# A Nanobody Against Ketohydroxyglutarate Aldolase

A methionine, long, flexible and nonpolar, projects from a strand of the target, an actinomycete ketohydroxyglutarate aldolase or possibly one domain of it. Around it lie further strands and a valine on a neighboring helix. The binder is a nanobody of 120 residues. All structures and binding effects described here are calculated, and none is measured.

Target sequence: MSEQVTVSVDDAYVDRIDEVAQRCRAAGMDVQYVLAAVGMITGSVDTGELRTALGSVPGVAAVEQQHTFRLPPPGSPAR

Starting nanobody: EVQLVESGGGLVQAGGSLRLSCAASGFTSIILVVYWYRQAPGKEREWVAAIDSSGRKFYADSVKGRFTISRDNSKNTVYLQMNSLKPEDTAVYYCNVFTLSPSGSYEHYWGQGTQVTVSS

Backbone model:
């Protein structure tokens, strides 16, 4: 079961974010977007073990799993 | 339905200030990043500033020290304070919202743009 994750790139590596993204791919991340302006790499991993491994990739400052969205669906009354 | 509405543009003399607003409505997705871009006639759209979900702020070199991005505590409006404006800042300014949907899709949404004109 895939987990959606956001990787924050270490400030020292932001200029080389493509290298960090390549390392994340090699570690098993399905990289979907590389947001160079904000030092962020988004995508998914197949397991929580892979998510943990991303934290050890050089240039990665943090890895966050995205949580279930809690707002009501479009077209529903607010509540 | 998701809507982004920019406002606050106008004509201003060089050295002046304007504050742009980007009001978001209808979002059910997690907003990961809000960007400001600008596009001058005959040029490619260029990134100006961004604010992420944790409140971290980012700026293009050409606007650092002059522009400030911020977010309202009520969460659905992002501002761009533009000080010390130069004729080179003349452009249509767009906000863009990058989101993660409940179904796991990443999406960009664009506003309609607001014109900023800086006269010398």
């Amino acid at each position: 079961m895939s987990e959606q994750v956001t990787v924050s790139v270490d400030d020292a590596y932001v200029d080389r974010i493509d290298e960090v993204a390549q390392r994340c791919r090699a570690a098993g991340m399905d990289v979907q977007y590389v947001l160079a302006a904000v030092g962020m790499i988004t995508g998914s991993v197949d397991t929580g073990e892979l998510r943990t491994a991303l934290g050890s990739v050089p240039g990665v400052a943090a890895v966050e799993q995205q949580h279930t969205f809690r707002l009501p669906p479009p077209g529903s009354p607010a509540r | 339905e998701v809507q982004l509405v920019e406002s606050g543009g106008g004509l201003v003399q060089a050295g002046g200030s304007l504050r742009l607003s980007c009001a978001a409505s209808g979002f059910t997705s997690i907003i990961l990043v809000v960007y400001w871009y600008r596009q001058a006639p005959g040029k490619e759209r260029e990134w100006v500033a961004a604010i992420d979900s944790s409140g971290r702020k980012f700026y293009a070199d050409s606007v650092k020290g002059r522009f400030t991005i911020s977010r309202d505590n009520s969460k659905n409006t992002v501002y761009l304070q533009m000080n010390s404006l130069k004729p080179e800042d003349t452009a249509v300014y767009y906000c863009n919202v990058f989101t993660l949907s409940p179904s796991g899709s990443y999406e960009h949404y664009w506003g309609q743009g607001t014109q900023v004109t800086v006269s010398s």

Numbering runs sequentially along each chain and follows no antibody scheme. Every swap is in the nanobody, and each mutant is compared with the parent sequence, the best design up to that point.

## CDR1 and its neighboring loops

The first mutant changes phenylalanine 27 to glycine, valine 33 to isoleucine and leucine 100 to serine. Predicted affinity decreases, and the starting sequence remains the parent. The binder's Val33 rests on target Val38 and Met40, and its Leu100 on target Gln66, while Phe27 has no steady partner. Serine offers less packing surface than leucine, a possible cost, but the mutant cannot be placed reliably on the target.

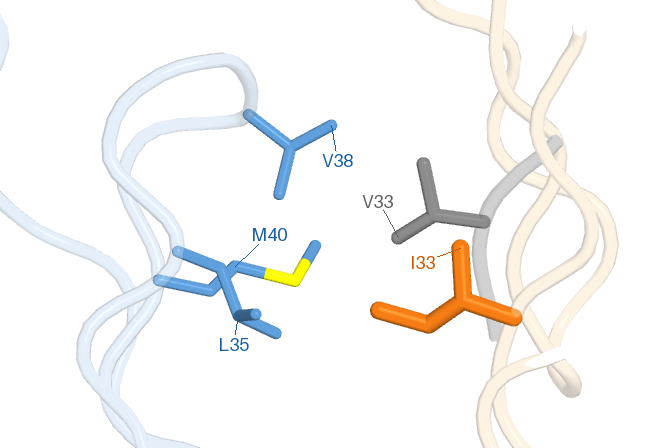
Valine 33 to isoleucine beside target Leu35, Val38 and Met40, with the old side chain gray, the new one orange and target residues blue. Each close-up shows one of several predicted models, with close polar atoms joined by dashes; only those that persist from model to model count as bonds in the text.

With valine 34 to threonine and serine 53 to valine, predicted binding is improved, and both swaps enter the parent sequence. Position 34 makes no steady target contact before or after, and the new Val53 only grazes target Gln66. Nearby, the binder's Leu32 gains contact with target Thr6 and Gln66, and its Asp52 with Met40. The benefit may be indirect, from loops settling closer to the strands.

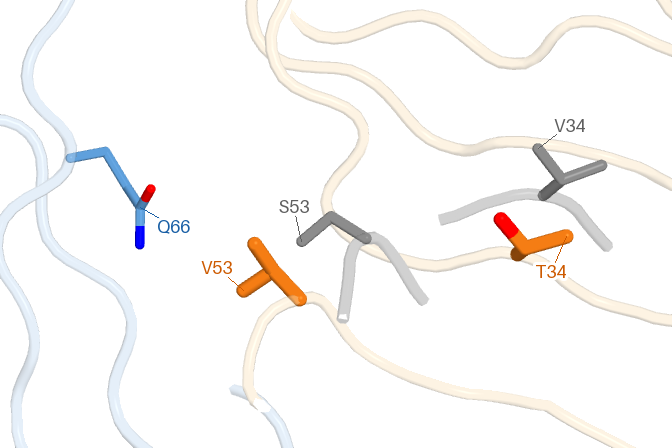
Serine 53 to valine and valine 34 to threonine, with target Gln66.

Combining valine 33 to alanine, leucine 100 to methionine and proline 102 to valine is predicted to destabilize the complex severely. The parent's Leu100 now lies against target Gln4, Gln66 and Thr68, and Pro102 against Phe69 and Leu71. Alanine may be too short to cover target Val38 and Met40, and losing proline may loosen CDR3. No trustworthy pose emerges to distinguish these possibilities.

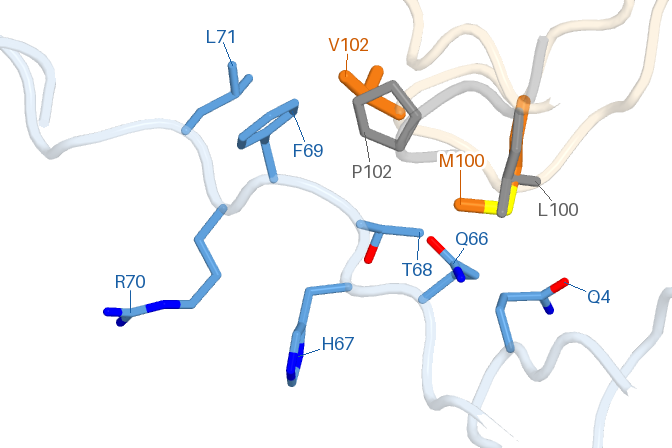
Leucine 100 to methionine and proline 102 to valine near target Gln4, Gln66, Thr68, Phe69 and Leu71.

## The helix around target Val38

A mutant carrying threonine 28 to aspartate, tyrosine 35 to tryptophan and phenylalanine 58 to isoleucine is expected to be a much weaker binder. In the parent, Thr28 brushes target Leu71, Tyr35 brushes Leu35 and Val38, and Phe58 sits on Val38. Tryptophan's double ring could crowd this nonpolar patch, although the mutant's position is too uncertain to show it.

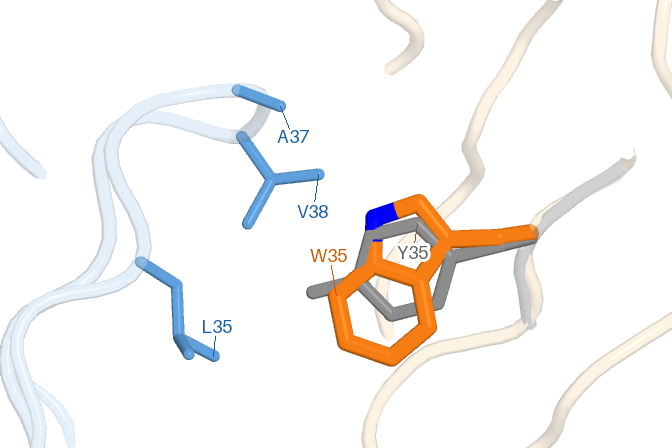
Tyrosine 35 to tryptophan, laid onto the parent's pose, beside target Leu35, Ala37 and Val38.

Next come aspartate 52 to glutamate, phenylalanine 58 to tyrosine and proline 102 to tyrosine. Predicted affinity decreases sharply. The original side chains meet target Met40, Val38 and the Phe69–Leu71 stretch, respectively. Every replacement is larger, and the first two bring polar groups toward nonpolar partners. That may make a poor fit, but no dependable model of the complex results.

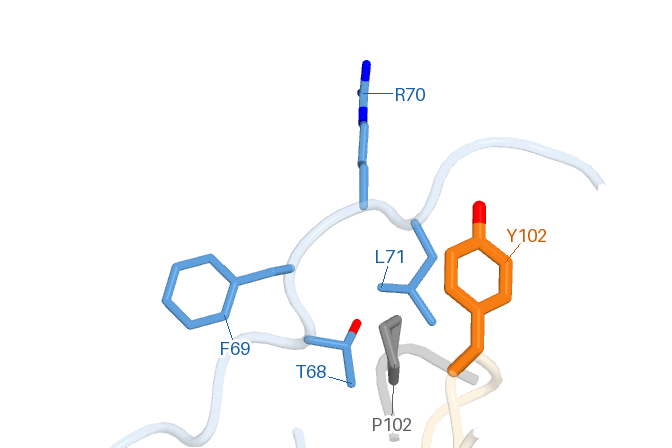
Proline 102 to tyrosine near target Thr68, Phe69, Arg70 and Leu71.

Changing serine 29 to phenylalanine, arginine 56 to threonine and phenylalanine 58 to leucine gives a design predicted to bind far worse, with no convincing pose. The binder's Ser29 has no steady contact, and leucine keeps position 58 nonpolar. Arg56, however, leans on target Ser8 and hydrogen-bonds to the backbone of Val9 and Val38. Threonine probably cannot span that distance.

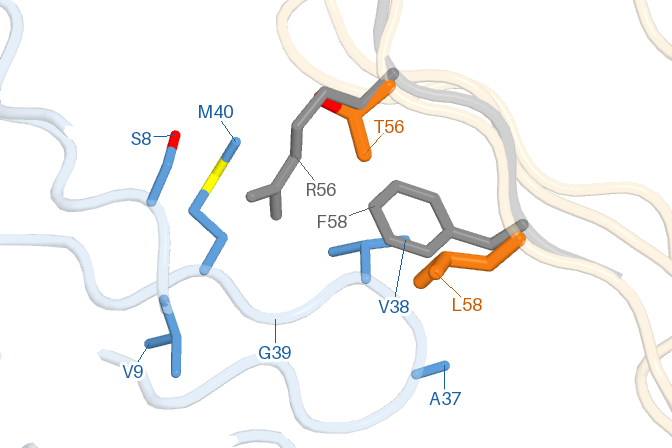
Arginine 56 to threonine and phenylalanine 58 to leucine, laid onto the parent's pose, near target Ser8, Val9 and Val38.

## The strand face and its rim

For leucine 32 to phenylalanine, tyrosine 35 to phenylalanine and tyrosine 106 to threonine together, predicted binding is greatly reduced. The parent's Tyr106 spreads over target Gln32, Tyr33 and Thr42, and hydrogen-bonds to Gln4 and the Gly43 backbone. Threonine keeps a hydroxyl but lacks the ring's area and reach. This is a plausible cause, though the packing at positions 32 and 35 may also suffer, and the mutant's placement is unresolved.

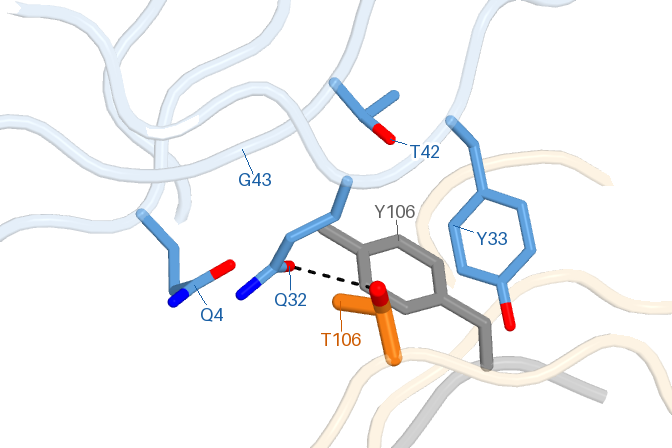
Tyrosine 106 to threonine among target Gln4, Gln32, Tyr33, Thr42 and Gly43.

Pairing phenylalanine 58 to valine with glycine 104 to aspartate is predicted to destabilize the complex. The first swap shrinks a side chain resting on target Val38, and the second adds a charge where the binder skims Gln4. Without a reliable pose, the contacts leave the loss unexplained.

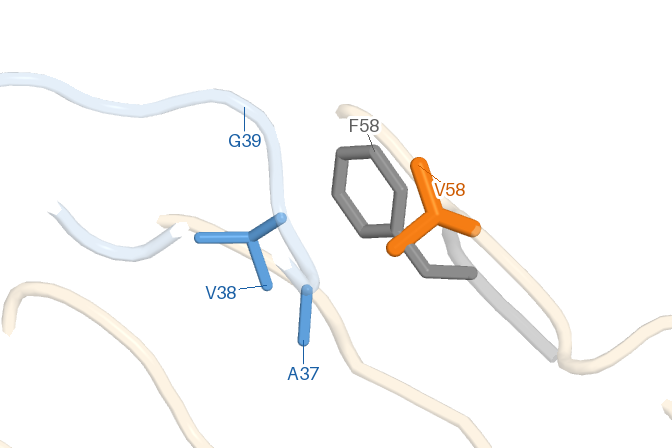
Phenylalanine 58 to valine beside target Ala37, Val38 and Gly39.

Leucine 32 to isoleucine, tyrosine 35 to leucine and tyrosine 106 to leucine yield what is expected to be a far weaker binder. Leucine at 106 can pack, but its side chain cannot hydrogen-bond to target Gln4 or Gly43. The other swaps reshape the surface facing target Thr6, Gln66, Leu35 and Val38. No clear binding orientation is found, so any of them could contribute.

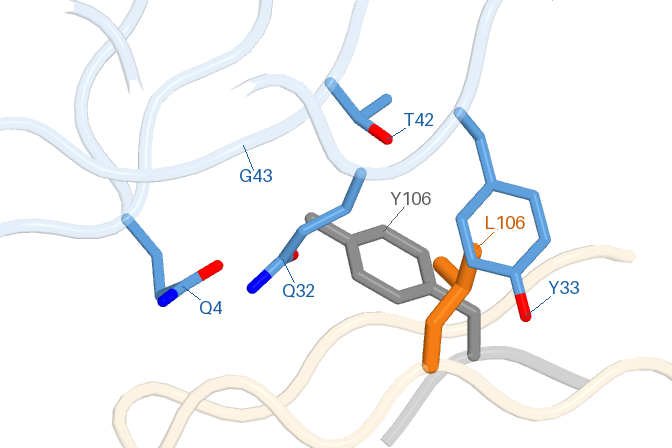
Tyrosine 106 to leucine with target Gln4, Gln32, Tyr33, Thr42 and Gly43.

## CDR2 from target Asp11 to Met40

When leucine 32 to asparagine accompanies tyrosine 35 to phenylalanine and arginine 56 to glutamine, predicted affinity decreases steeply. Asparagine puts a polar amide where leucine meets target Thr6 and Gln66. Glutamine can donate hydrogen bonds but, being shorter than arginine, may fail to bridge the backbone of target Val9 and Val38. The mutant has no credible pose in which to check this.

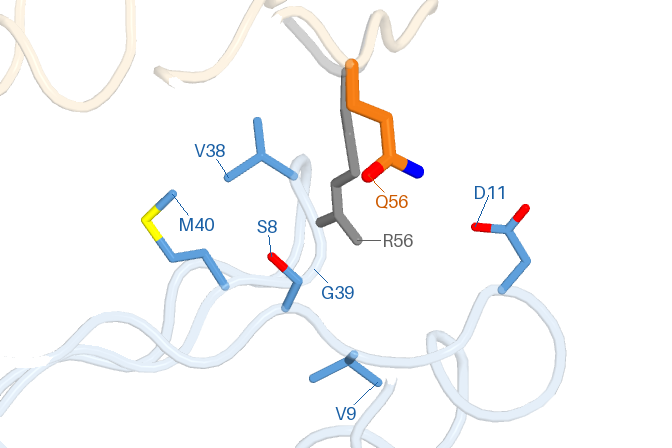
Arginine 56 to glutamine, laid onto the parent's pose, near target Ser8, Val9, Asp11 and Val38.

The mutant with aspartate 52 to threonine, lysine 57 to leucine and glycine 104 to aspartate is predicted to bind better and becomes the parent sequence. Thr52 touches target Val38 as well as Met40, and an uncharged, methyl-bearing side chain plausibly suits these partners. Asp104 lies against target Gln4 and hydrogen-bonds to Thr68, while position 57 has no steady contact either way. The binder's Arg56 also gains a salt bridge to target Asp11. Since Asp104 also occurs in an earlier, weaker mutant, its accompanying swaps appear to matter.

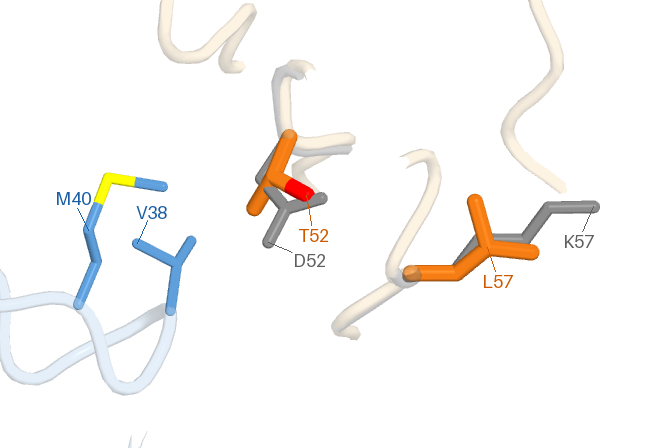
Aspartate 52 to threonine and lysine 57 to leucine, with target Val38 and Met40.

## The edge along target Gln66 and Thr68

Serine 54 to proline, leucine 100 to phenylalanine and proline 102 to glycine are introduced together, and predicted binding is strongly reduced. Position 54 still just reaches target Glu64. Phe100 keeps target Gln4 but loses Gln66 and Thr68, and Gly102 gives up a light touch on Thr68. The binder's Asp104 also loses its contacts, and Trp47 leaves target Ala37. A bulky ring and a flexible glycine may together unseat CDR3.

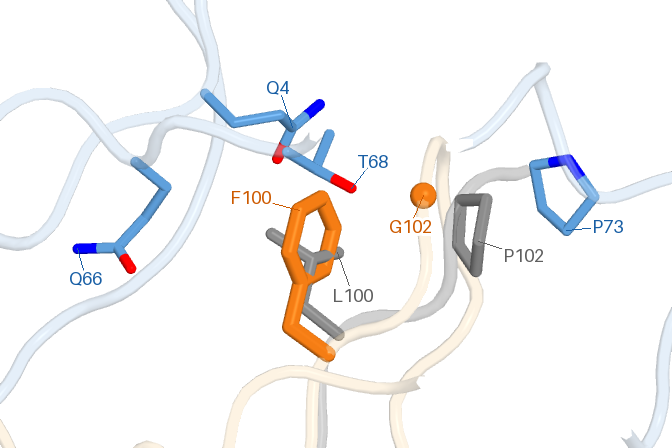
Leucine 100 to phenylalanine and proline 102 to glycine near target Gln4, Gln66 and Thr68.

Valine 53 to proline with serine 101 to lysine is predicted to destabilize the complex greatly. Pro53 settles on target Met40, where valine grazed Gln66, and position 101 stays at the fringe of Thr68. The whole pose shifts, separating the binder's Leu32 from target Thr6 and breaking the hydrogen bond from Arg56 to the Val9 backbone. Proline's constrained backbone may distort CDR2, costing more than its new contact supplies.

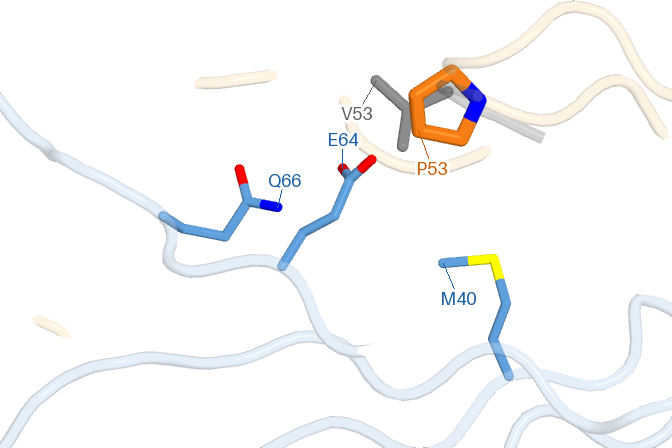
Valine 53 to proline among target Met40, Glu64 and Gln66.

## The helix and the adjoining strands

With phenylalanine 27 to isoleucine, phenylalanine 58 to valine and serine 105 to arginine, predicted affinity increases, and all three are carried forward. Positions 27 and 105 have no steady target contact before or after, and Val58 keeps the packing on target Val38. The binder's Arg56 gains hydrogen bonds to the backbone of target Val38 and Gly39, while Asp104 loses its bond to Thr68. The smaller valine may let CDR2 sit closer, but its earlier appearance in a weaker mutant suggests that any benefit depends on context.

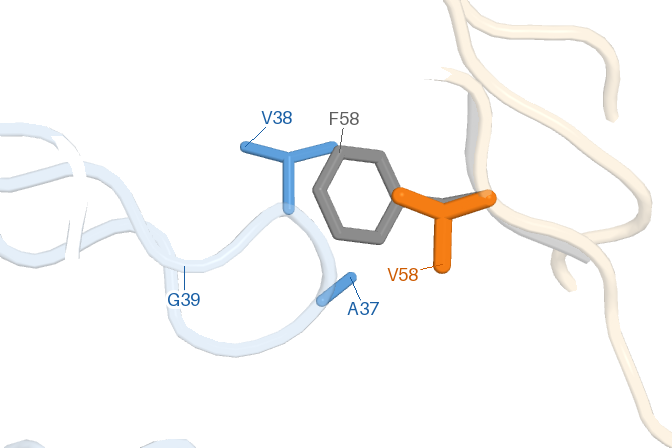
Phenylalanine 58 to valine next to target Ala37, Val38 and Gly39.

A design bearing tyrosine 35 to phenylalanine, serine 101 to alanine and tyrosine 106 to proline is predicted to bind much worse. The first two swaps remove hydroxyls from residues that only lightly touch the target. The third removes the ring lying over target Gln32, Tyr33 and Thr42, along with its hydrogen bonds. That seems the likeliest cause, though no secure pose is obtained.

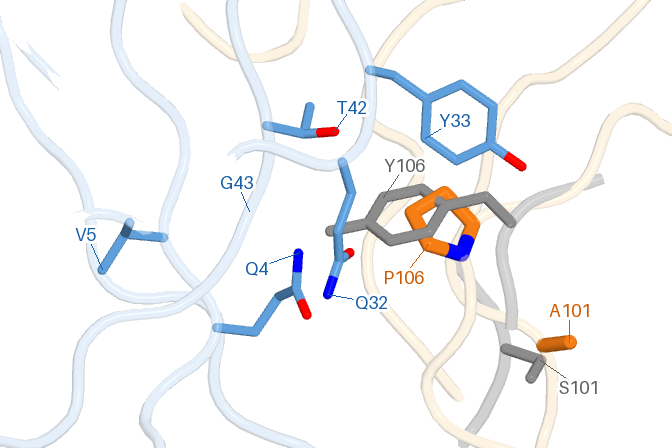
Tyrosine 106 to proline and serine 101 to alanine, with target Gln4, Gln32, Tyr33, Thr42 and Gly43.

After tyrosine 35 to tryptophan and leucine 100 to lysine, predicted binding is heavily reduced, and the model cannot settle on an orientation. Tryptophan adds bulk near target Leu35 and Val38. Lysine brings a charge to where leucine nestles against target Gln4 and Thr68, neither of which can neutralize it. Either could be costly.

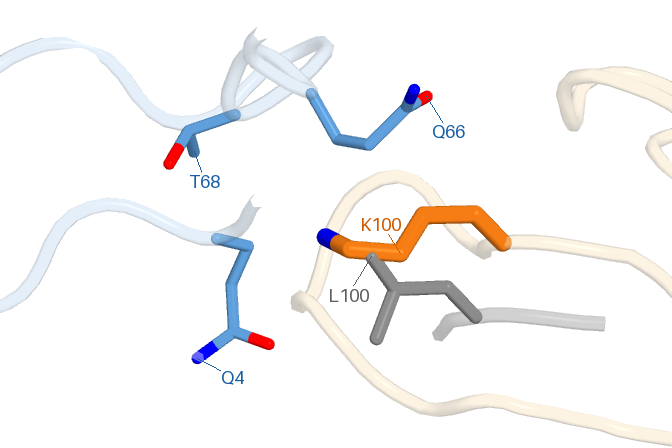
Leucine 100 to lysine near target Gln4, Gln66 and Thr68.

## Packing across the center of the site

Valine 33 to isoleucine, leucine 100 to methionine and proline 102 to alanine produce a design expected to be a much weaker binder. Ile33 adds target Leu35 to Val38 and Met40, Met100 trades Thr68 for Gln66, and Ala102 rests on Thr68. The binder's Asp104 and Tyr106 gain hydrogen bonds to target Gln4 and Gln32, respectively, but Tyr106 loses its bond to the Gly43 backbone. That loss may matter, although the contacts alone hardly explain so large a drop.

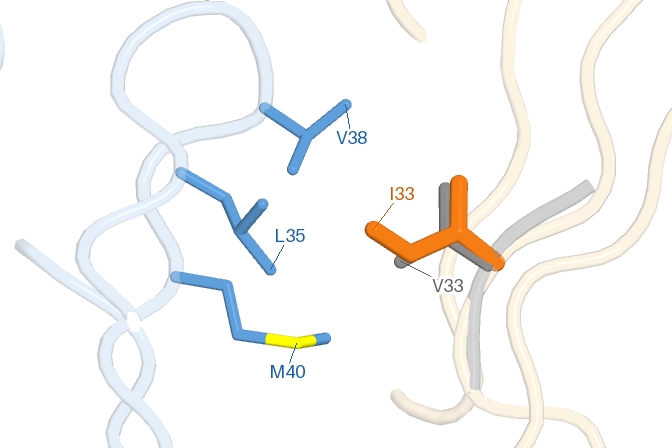
Valine 33 to isoleucine against target Leu35, Val38 and Met40.

The combination of valine 33 to isoleucine, tyrosine 35 to glutamate and tyrosine 106 to leucine is predicted to destabilize the complex profoundly. Glutamate would place a charge beside nonpolar target Leu35 and Val38, and leucine forfeits the hydrogen bonds to Gln4 and Gly43. Both explanations are inferences, since the mutant's binding mode is undefined.

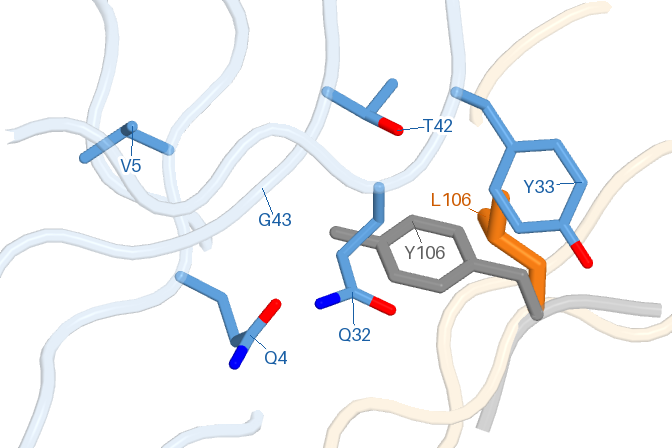
Tyrosine 106 to leucine, laid onto the parent's pose, near target Gln4, Gln32, Tyr33, Thr42 and Gly43.

With leucine 32 to methionine, phenylalanine 98 to leucine and tyrosine 106 to phenylalanine, predicted affinity decreases by a wide margin. Met32 reaches target Thr6 and Met40 besides Gln66, and Leu98 retains Tyr33 and Leu35. Phe106 packs broadly and forms a backbone hydrogen bond with target Gln32, but lacks tyrosine's bonds to Gln4 and Gly43. Elsewhere, the binder's His108 gains target Tyr33, Ile30 leaves Gln66 and Thr68, and Arg56 releases the Val9 backbone. Extra packing apparently fails to repay these losses.

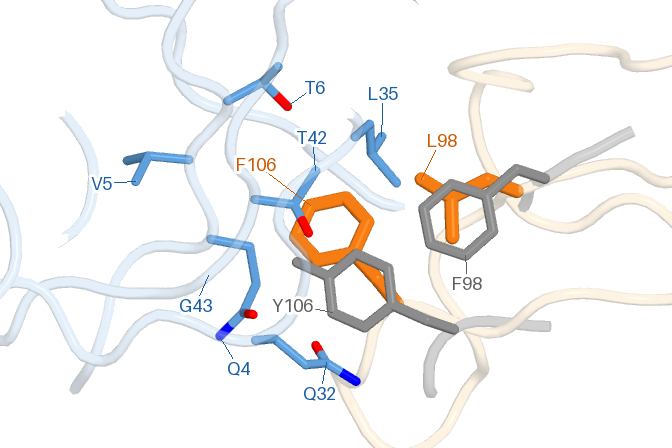
Tyrosine 106 to phenylalanine and phenylalanine 98 to leucine near target Gln4, Gln32, Leu35, Thr42 and Gly43.

## What the target asks of a binder

The best design is the parent sequence carrying Ile27, Thr34, Thr52, Val53, Leu57, Val58, Asp104 and Arg105. It is predicted to bind far better than the start, with moderate confidence in the modelled interface.

Final nanobody: EVQLVESGGGLVQAGGSLRLSCAASGITSIILVTYWYRQAPGKEREWVAAITVSGRLVYADSVKGRFTISRDNSKNTVYLQMNSLKPEDTAVYYCNVFTLSPSDRYEHYWGQGTQVTVSS

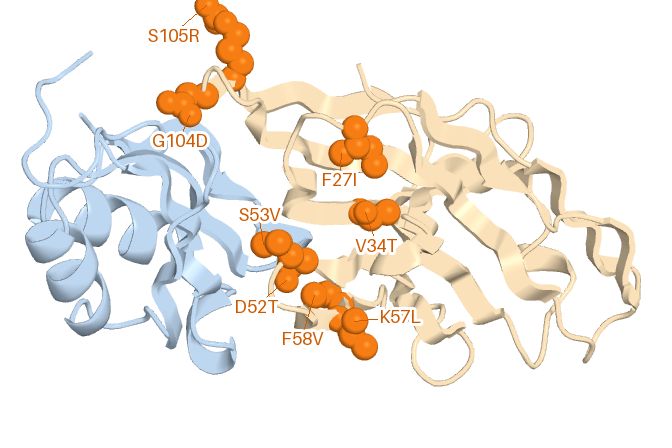
The whole final complex, with the target pale blue, the binder pale orange and side chains that differ from the start as orange spheres.

The predictions favor compact, uncharged side chains around target Val38 and Met40, supplied by the binder's Val33, Thr52 and Val58. Beside them, the binder's Trp47 covers target Ala37, and Phe98 covers Tyr33 and Leu35. Branched nonpolar residues at binder positions 30, 32 and 100 suit the edge formed by target Gln4 and Gln66 through Thr68, with Asp104 also resting on Gln4.

Two binder residues provide the polar anchors. Position 56 favors arginine, long enough to join target Asp11 and the backbone of Val9, Val38 and Gly39. Position 106 favors tyrosine, which both packs on the strands and hydrogen-bonds to target Gln4 and Gly43.

Because every mutant combines swaps, no single position is proven decisive. Still, the predictions argue against replacing either anchor, altering the binder's Val33, Tyr35 or Leu100, or adding proline to CDR2. They favor packing that leaves both anchors seated.